Q: The target is a FAM136A-like protein from damselflies (Zygoptera), possibly a single domain of it: MQEEKKSLVESGLKKLVSDVDKSFLRKMEEKMYLCSAKCCESRDSSYEEVRSCVDRCSAPVMNAQNTVRGELEYFQIRLQRCVNQCHDDIQHKMSATPDAEEVERATKLFDSCAAKCFDDHVSLLPGLLQKISQKVQGKVT

The starting binder is a nanobody: QVQLVESGGGLVQAGGSLRLSCAASGFTISNYLVAWYRQAPGKEREWVAAIRSTGTEGKYADSVKGRFTISRDNAKNTVYLQMNSLKPEDTAVYYCYVLASGKYWGQGTQVTVSA

The two are predicted to dock like this:
Amino acid sequence: MQEEKKSLVESGLKKLVSDVDKSFLRKMEEKMYLCSAKCCESRDSSYEEVRSCVDRCSAPVMNAQNTVRGELEYFQIRLQRCVNQCHDDIQHKMSATPDAEEVERATKLFDSCAAKCFDDHVSLLPGLLQKISQKVQGKVT
Amino acid sequence: QVQLVESGGGLVQAGGSLRLSCAASGFTISNYLVAWYRQAPGKEREWVAAIRSTGTEGKYADSVKGRFTISRDNAKNTVYLQMNSLKPEDTAVYYCYVLASGKYWGQGTQVTVSA
Repeated sequence: MQEEKKSLVESGLKKLVSDVDKSFLRKMEEKMYLCSAKCCESRDSSYEEVRSCVDRCSAPVMNAQNTVRGELEYFQIRLQRCVNQCHDDIQHKMSATPDAEEVERATKLFDSCAAKCFDDHVSLLPGLLQKISQKVQGKVT
Repeated sequence: QVQLVESGGGLVQAGGSLRLSCAASGFTISNYLVAWYRQAPGKEREWVAAIRSTGTEGKYADSVKGRFTISRDNAKNTVYLQMNSLKPEDTAVYYCYVLASGKYWGQGTQVTVSA
């Protein structure tokens, strides 16, 4: 049960990355290459000036990629924290020497709790996509 | 990557002893509940023993109490199952189970006790 829901989060994140790529990152990368090609057309610029020009062309793509990575890392940290809390709560309730019934109960409680963590985080994916899209477009910091 | 590897199984005559090991990688096993289960051919998996992260004392199924001892070696990141006075009915594949930030099972180690 929790394993299936974990897979849904992973698939949702893959789709989110694909959507961000197709909607924003590829277009920005195309602009970067065209911009960089223009840097190289100058006949009078120094080596250092051309490198600096190319670096400036790359900055928007790099900044967008860093934003996506940061938001995904934060999402994954929150999910892991949720699952870790499930474990800690169950350990707090367990006796010092748990028997078969207590181990089985703990396992079932963990499975339910972790599944809820995954369901809740799947529900956050549309909002995460919206947040990333706004930050990449420069509308929200 | 989280991984559990059982070892120490084999063929032994009734009355003999074996020590099973469950070695963990990718996490610290002493922080978590560890249990041993076993599954005989054609039967459901059955709980054998458990030990908590905070405990030094294990809990045992009635069928193995007094014969089996669960312990941990934190320096080796390993949990052990000492099996003494083995009986033919102890014949099974033995699995290590850890309840951590997920549910983890080893691949199992075969124990065969001949009459």

How does it sit, numbering each chain sequentially?

A: It lies across two target helices and their connecting loop, M94 to D99. The binder's CDR2 meets the loop, while CDR1 and CDR3 reach the helices. All structures and effects here are computed predictions and may not reflect real binding.

Q: True or false: in the first round, L99W is predicted to favor binding.

A: False; it would disfavor it. The binder's CDR3 residue L99 packs on the target's A106 and F110, and its backbone hydrogen-bonds to H87. Tryptophan leaves no reliable pose, suggesting it is too bulky here.

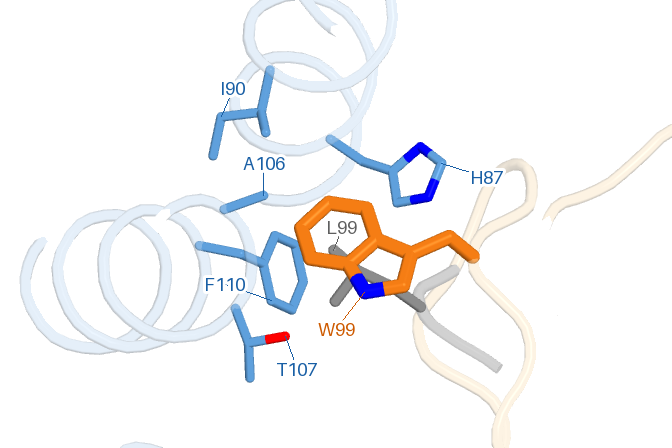
L99W near the target's H87, A106 and F110, with the old side chain gray, the new one orange and target residues blue. These views use one predicted model apiece and draw its polar contacts as dashes; the text counts only contacts that most of the models share.

Q: How does K103W rate for predicted binding?

A: Harmful, most likely. K103, in CDR3, rests on the target's T107 and forms a salt bridge with D111. Tryptophan cannot make that charge pair, and its placement is uncertain.

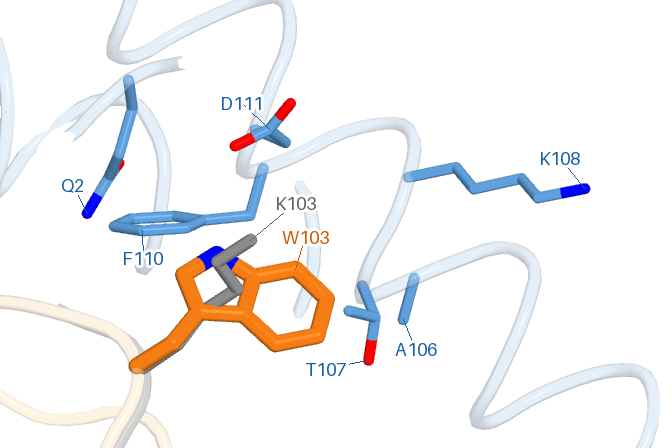
K103W, overlaid on the earlier pose, near the target's T107, F110 and D111.

Q: Is R52L/K103G expected to make the binder less effective?

A: Yes, less effective. R52, in CDR2, hydrogen-bonds to the target's backbone at Q91, M94 and S95 and lies along the loop. The pair removes both this arginine and the lysine's salt bridge, and no dependable pose emerges. This round cannot separate their effects.

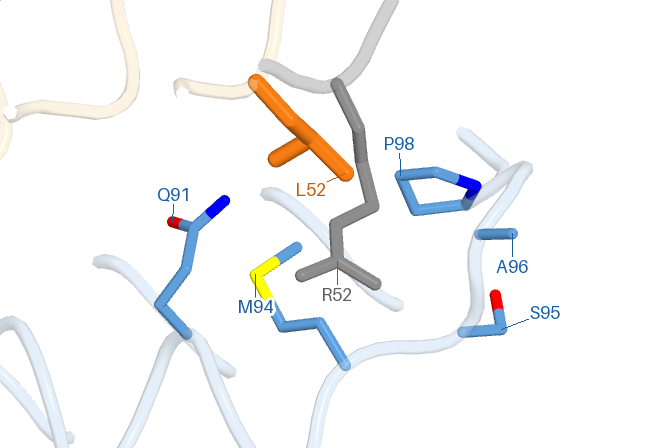
R52L beside the target's Q91, M94, S95, A96 and P98.

Q: True or false: R52L/K103I would favor predicted binding.

A: True, and it becomes the parent sequence. L52 packs against the target's Q91, M94, A96 and P98, with a backbone-to-backbone hydrogen bond to A96. I103 gives up the salt bridge but packs on T107 and F110. Only position 103 differs from the previous round, so isoleucine outdoes glycine, probably by covering the hydrophobic F110. The leucine's own contribution is unknown.

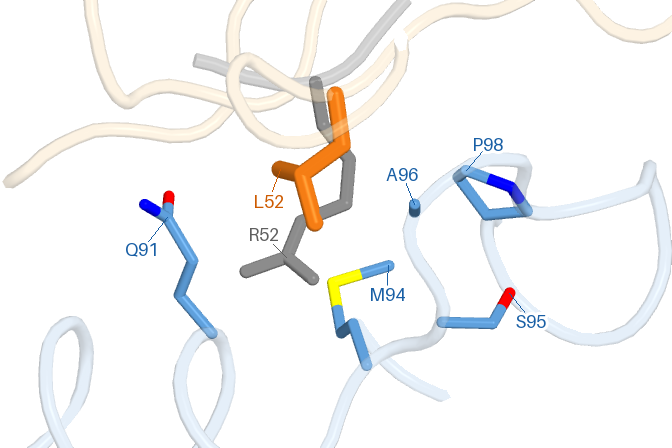
R52L against the target's Q91, M94, A96 and P98.

Q: How does S101P rate for modelled binding?

A: Beneficial, most likely, and it joins the parent sequence. The CDR3 serine only grazes the target's Q80, V83, N84, H87 and F110, whereas proline packs on H87. Its ring may also stiffen CDR3. The gain comes although the binder's L52 loses contact with P98.

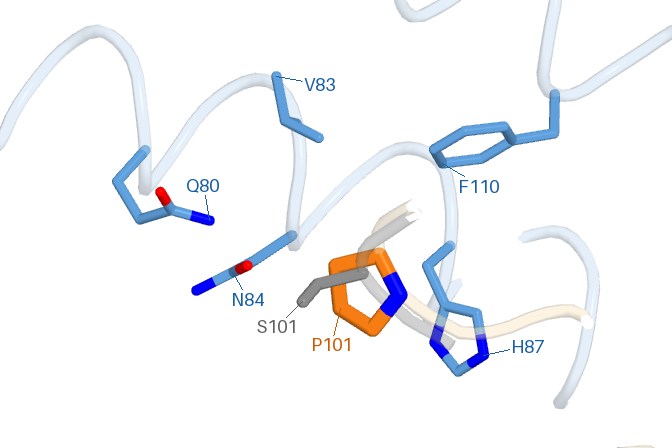
S101P near the target's V83, N84 and H87.

Q: Is L33F predicted to make the binder less effective?

A: Yes, much less. L33, in CDR1, sits against the target's M94 and V103. With phenylalanine the complex has no trustworthy arrangement, perhaps because a rigid ring fits poorly where leucine does.

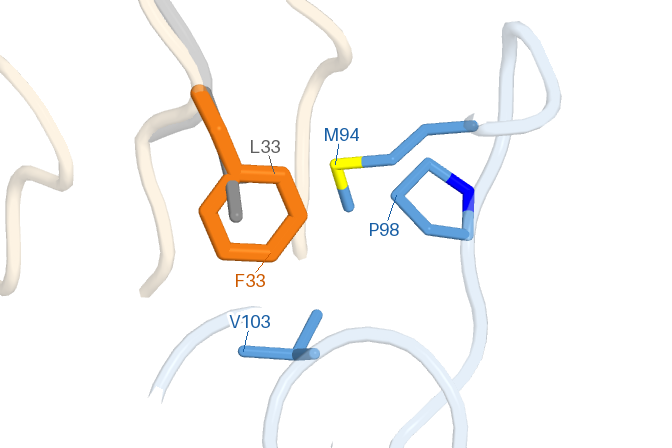
L33F, overlaid on the earlier pose, near the target's M94, P98 and V103.

Q: True or false: G102V is expected to favor binding.

A: False; it would disfavor it. Both residues merely brush the target's F110, so contacts don't explain this. CDR3 may need a backbone shape that glycine adopts more easily.

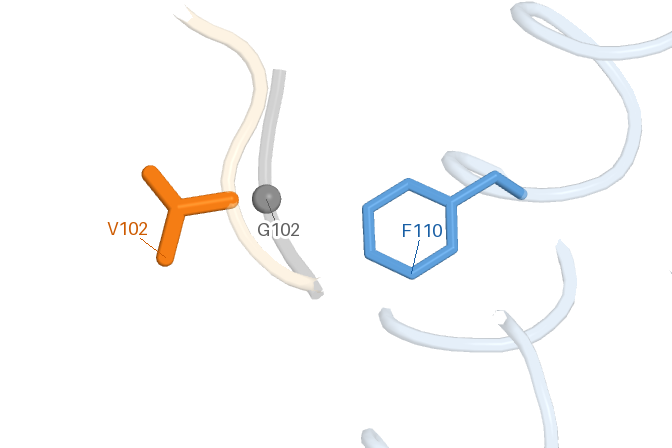
G102V beside the target's F110.

Q: What is the predicted verdict on L99Q?

A: Very harmful, most likely. A polar amide replaces the leucine lying on the target's A106 and F110, and the pose becomes uncertain. Taken with tryptophan, this suggests the spot needs both hydrophobicity and the right size.

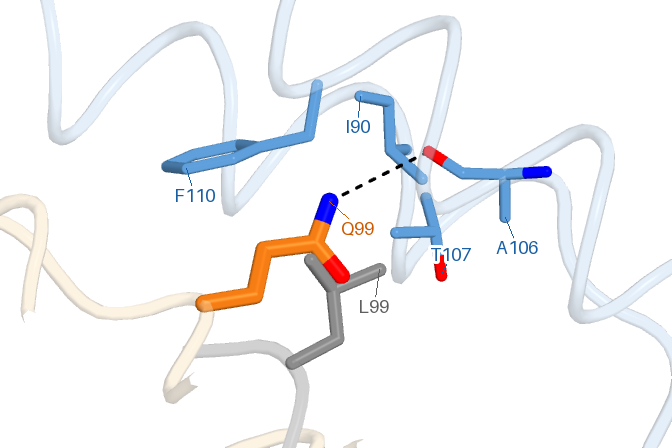
L99Q near the target's I90, A106, T107 and F110.

Q: Does N31G make the binder less effective in the predictions?

A: No; about equally effective, and the parent sequence keeps N31. This CDR1 residue hydrogen-bonds to the target's Q91 through its backbone, which glycine does too.

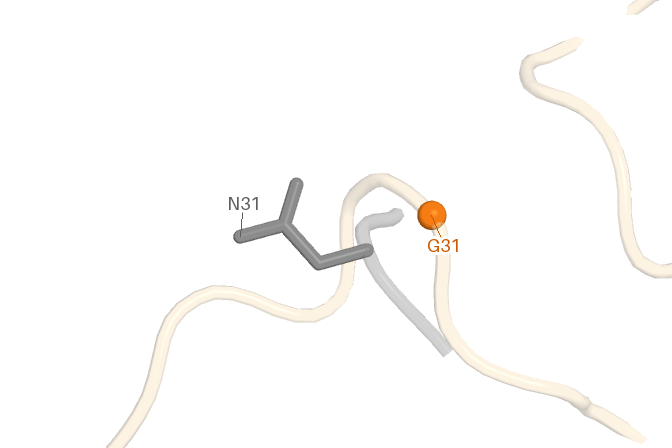
N31G, with no target residue close enough to be drawn.

Q: True or false: G58Y would favor modelled binding.

A: True, and it enters the parent sequence. The CDR2 glycine scarcely reaches the target's T97, while tyrosine packs on it. The binder's L52 regains P98, and S53 gains packing and a backbone-to-backbone hydrogen bond with A96, although K59 stops packing on T97 and P98. The ring seems to help reseat CDR2 along the target's loop.

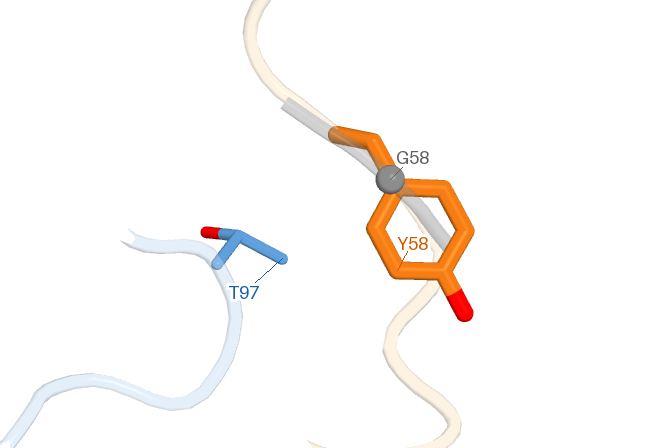
G58Y beside the target's T97.

Q: How does A100N/P101G rate for predicted binding?

A: Very harmful, most likely. The binder's A100 lightly touches the target's H87 and F110, and P101 by now packs on N84 and H87. No convincing pose remains. Trading proline for glycine may cost packing and rigidity, but the asparagine could also be responsible.

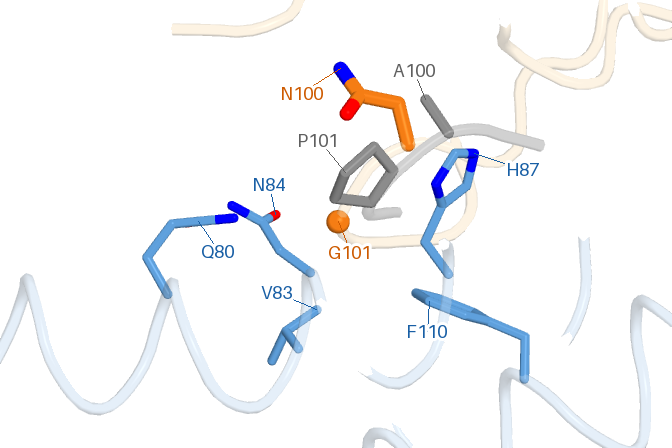
A100N/P101G near the target's N84, H87 and F110.

Q: Is A100S/I103Y expected to make the binder less effective?

A: Yes, far less. Serine adds polarity near the target's H87 and F110, tyrosine replaces the isoleucine resting on F110, and the docking becomes unreliable. A large ring may suit position 103 poorly, as tryptophan suggested, though neither substitution is isolated here.

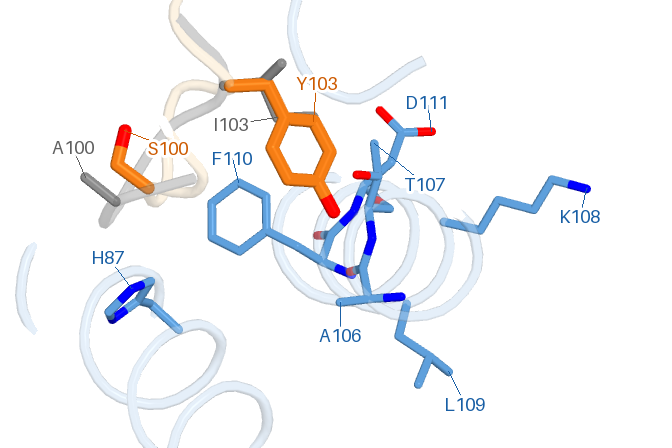
A100S/I103Y, overlaid on the earlier pose, near the target's H87, T107 and F110.

Q: True or false: Y97L would favor predicted binding.

A: False; it would be about unaffected, so Y97 stays. This CDR3 tyrosine packs on the target's V103 and hydrogen-bonds to T107, while leucine only skims both. Those contacts apparently contribute little.

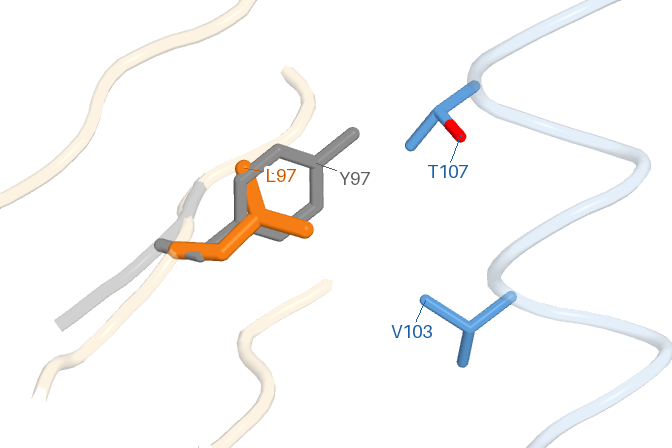
Y97L near the target's V103 and T107.

Q: How does L99I/G102Q rate for modelled binding?

A: Very harmful, most likely, with no credible pose. Isoleucine branches closer to the backbone than leucine and may fit the target's A106 and F110 poorly, while glutamine removes the glycine's flexibility. Either could account for the loss.

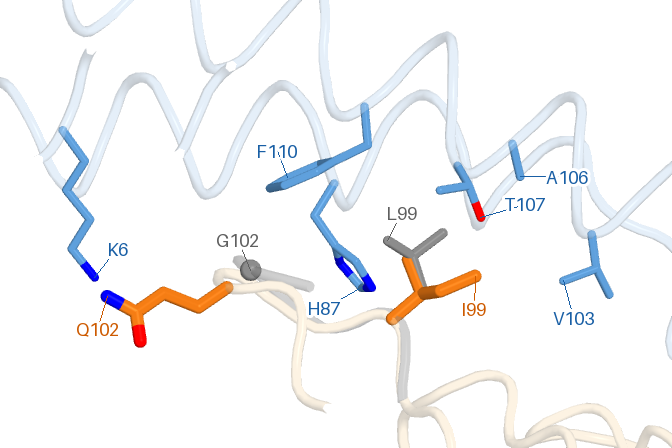
L99I/G102Q, overlaid on the earlier pose, near the target's H87, A106 and F110.

Q: Is L33V predicted to make the binder less effective?

A: Yes, much less, and its position on the target is unresolved. Valine may be too short to span the target's M94 and V103. Since phenylalanine also fares badly, shape seems to matter beyond hydrophobicity.

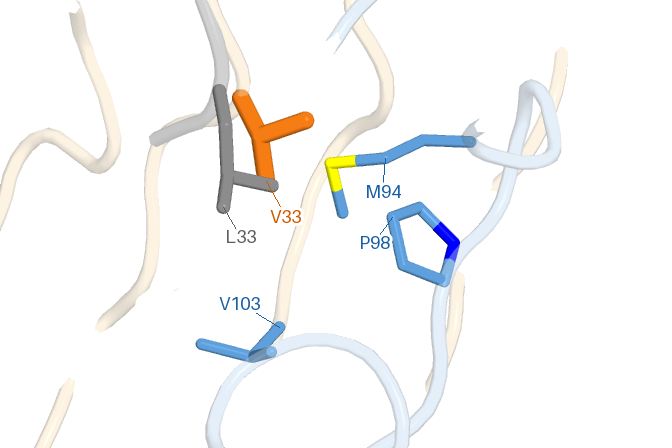
L33V, overlaid on the earlier pose, near the target's M94, P98 and V103.

Q: Which design comes out best overall?

A: The one carrying R52L/G58Y/S101P/K103I: QVQLVESGGGLVQAGGSLRLSCAASGFTISNYLVAWYRQAPGKEREWVAAILSTGTEYKYADSVKGRFTISRDNAKNTVYLQMNSLKPEDTAVYYCYVLAPGIYWGQGTQVTVSA

It is predicted to bind far better than the start, with moderate confidence in its interface.

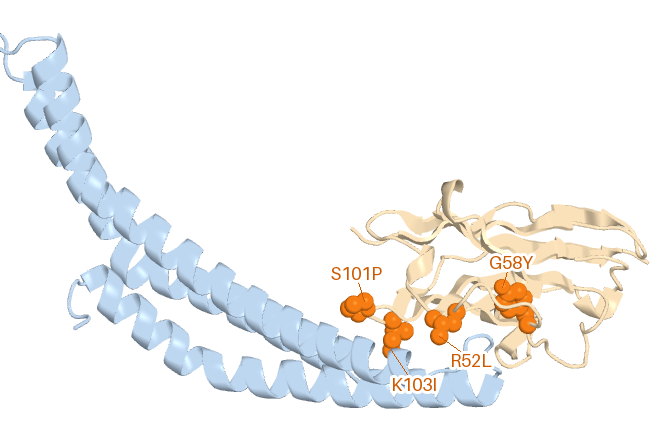
The whole final complex, with the target pale blue, the binder pale orange and side chains that differ from the start as orange spheres.

Q: What does this target want from a binder?

A: The predictions favor closely fitted, mostly hydrophobic side chains. Along the helices, that means the binder's L33 on the target's M94 and V103, L99 on A106 and F110, P101 on N84 and H87, and I103 on F110. Along the target's loop, they favor Y58 on T97, with L52 and S53 packing on A96 and pairing with its backbone, though L52 is only seen to help together with I103.

The binder's positions 31 and 97 tolerate the substitutions tried. The predictions argue against a larger or smaller side chain at 33, bulk or polarity at 99, replacing G102, and glycine or large rings at 103. They also caution against polar residues at 100, although those appear only in pairs.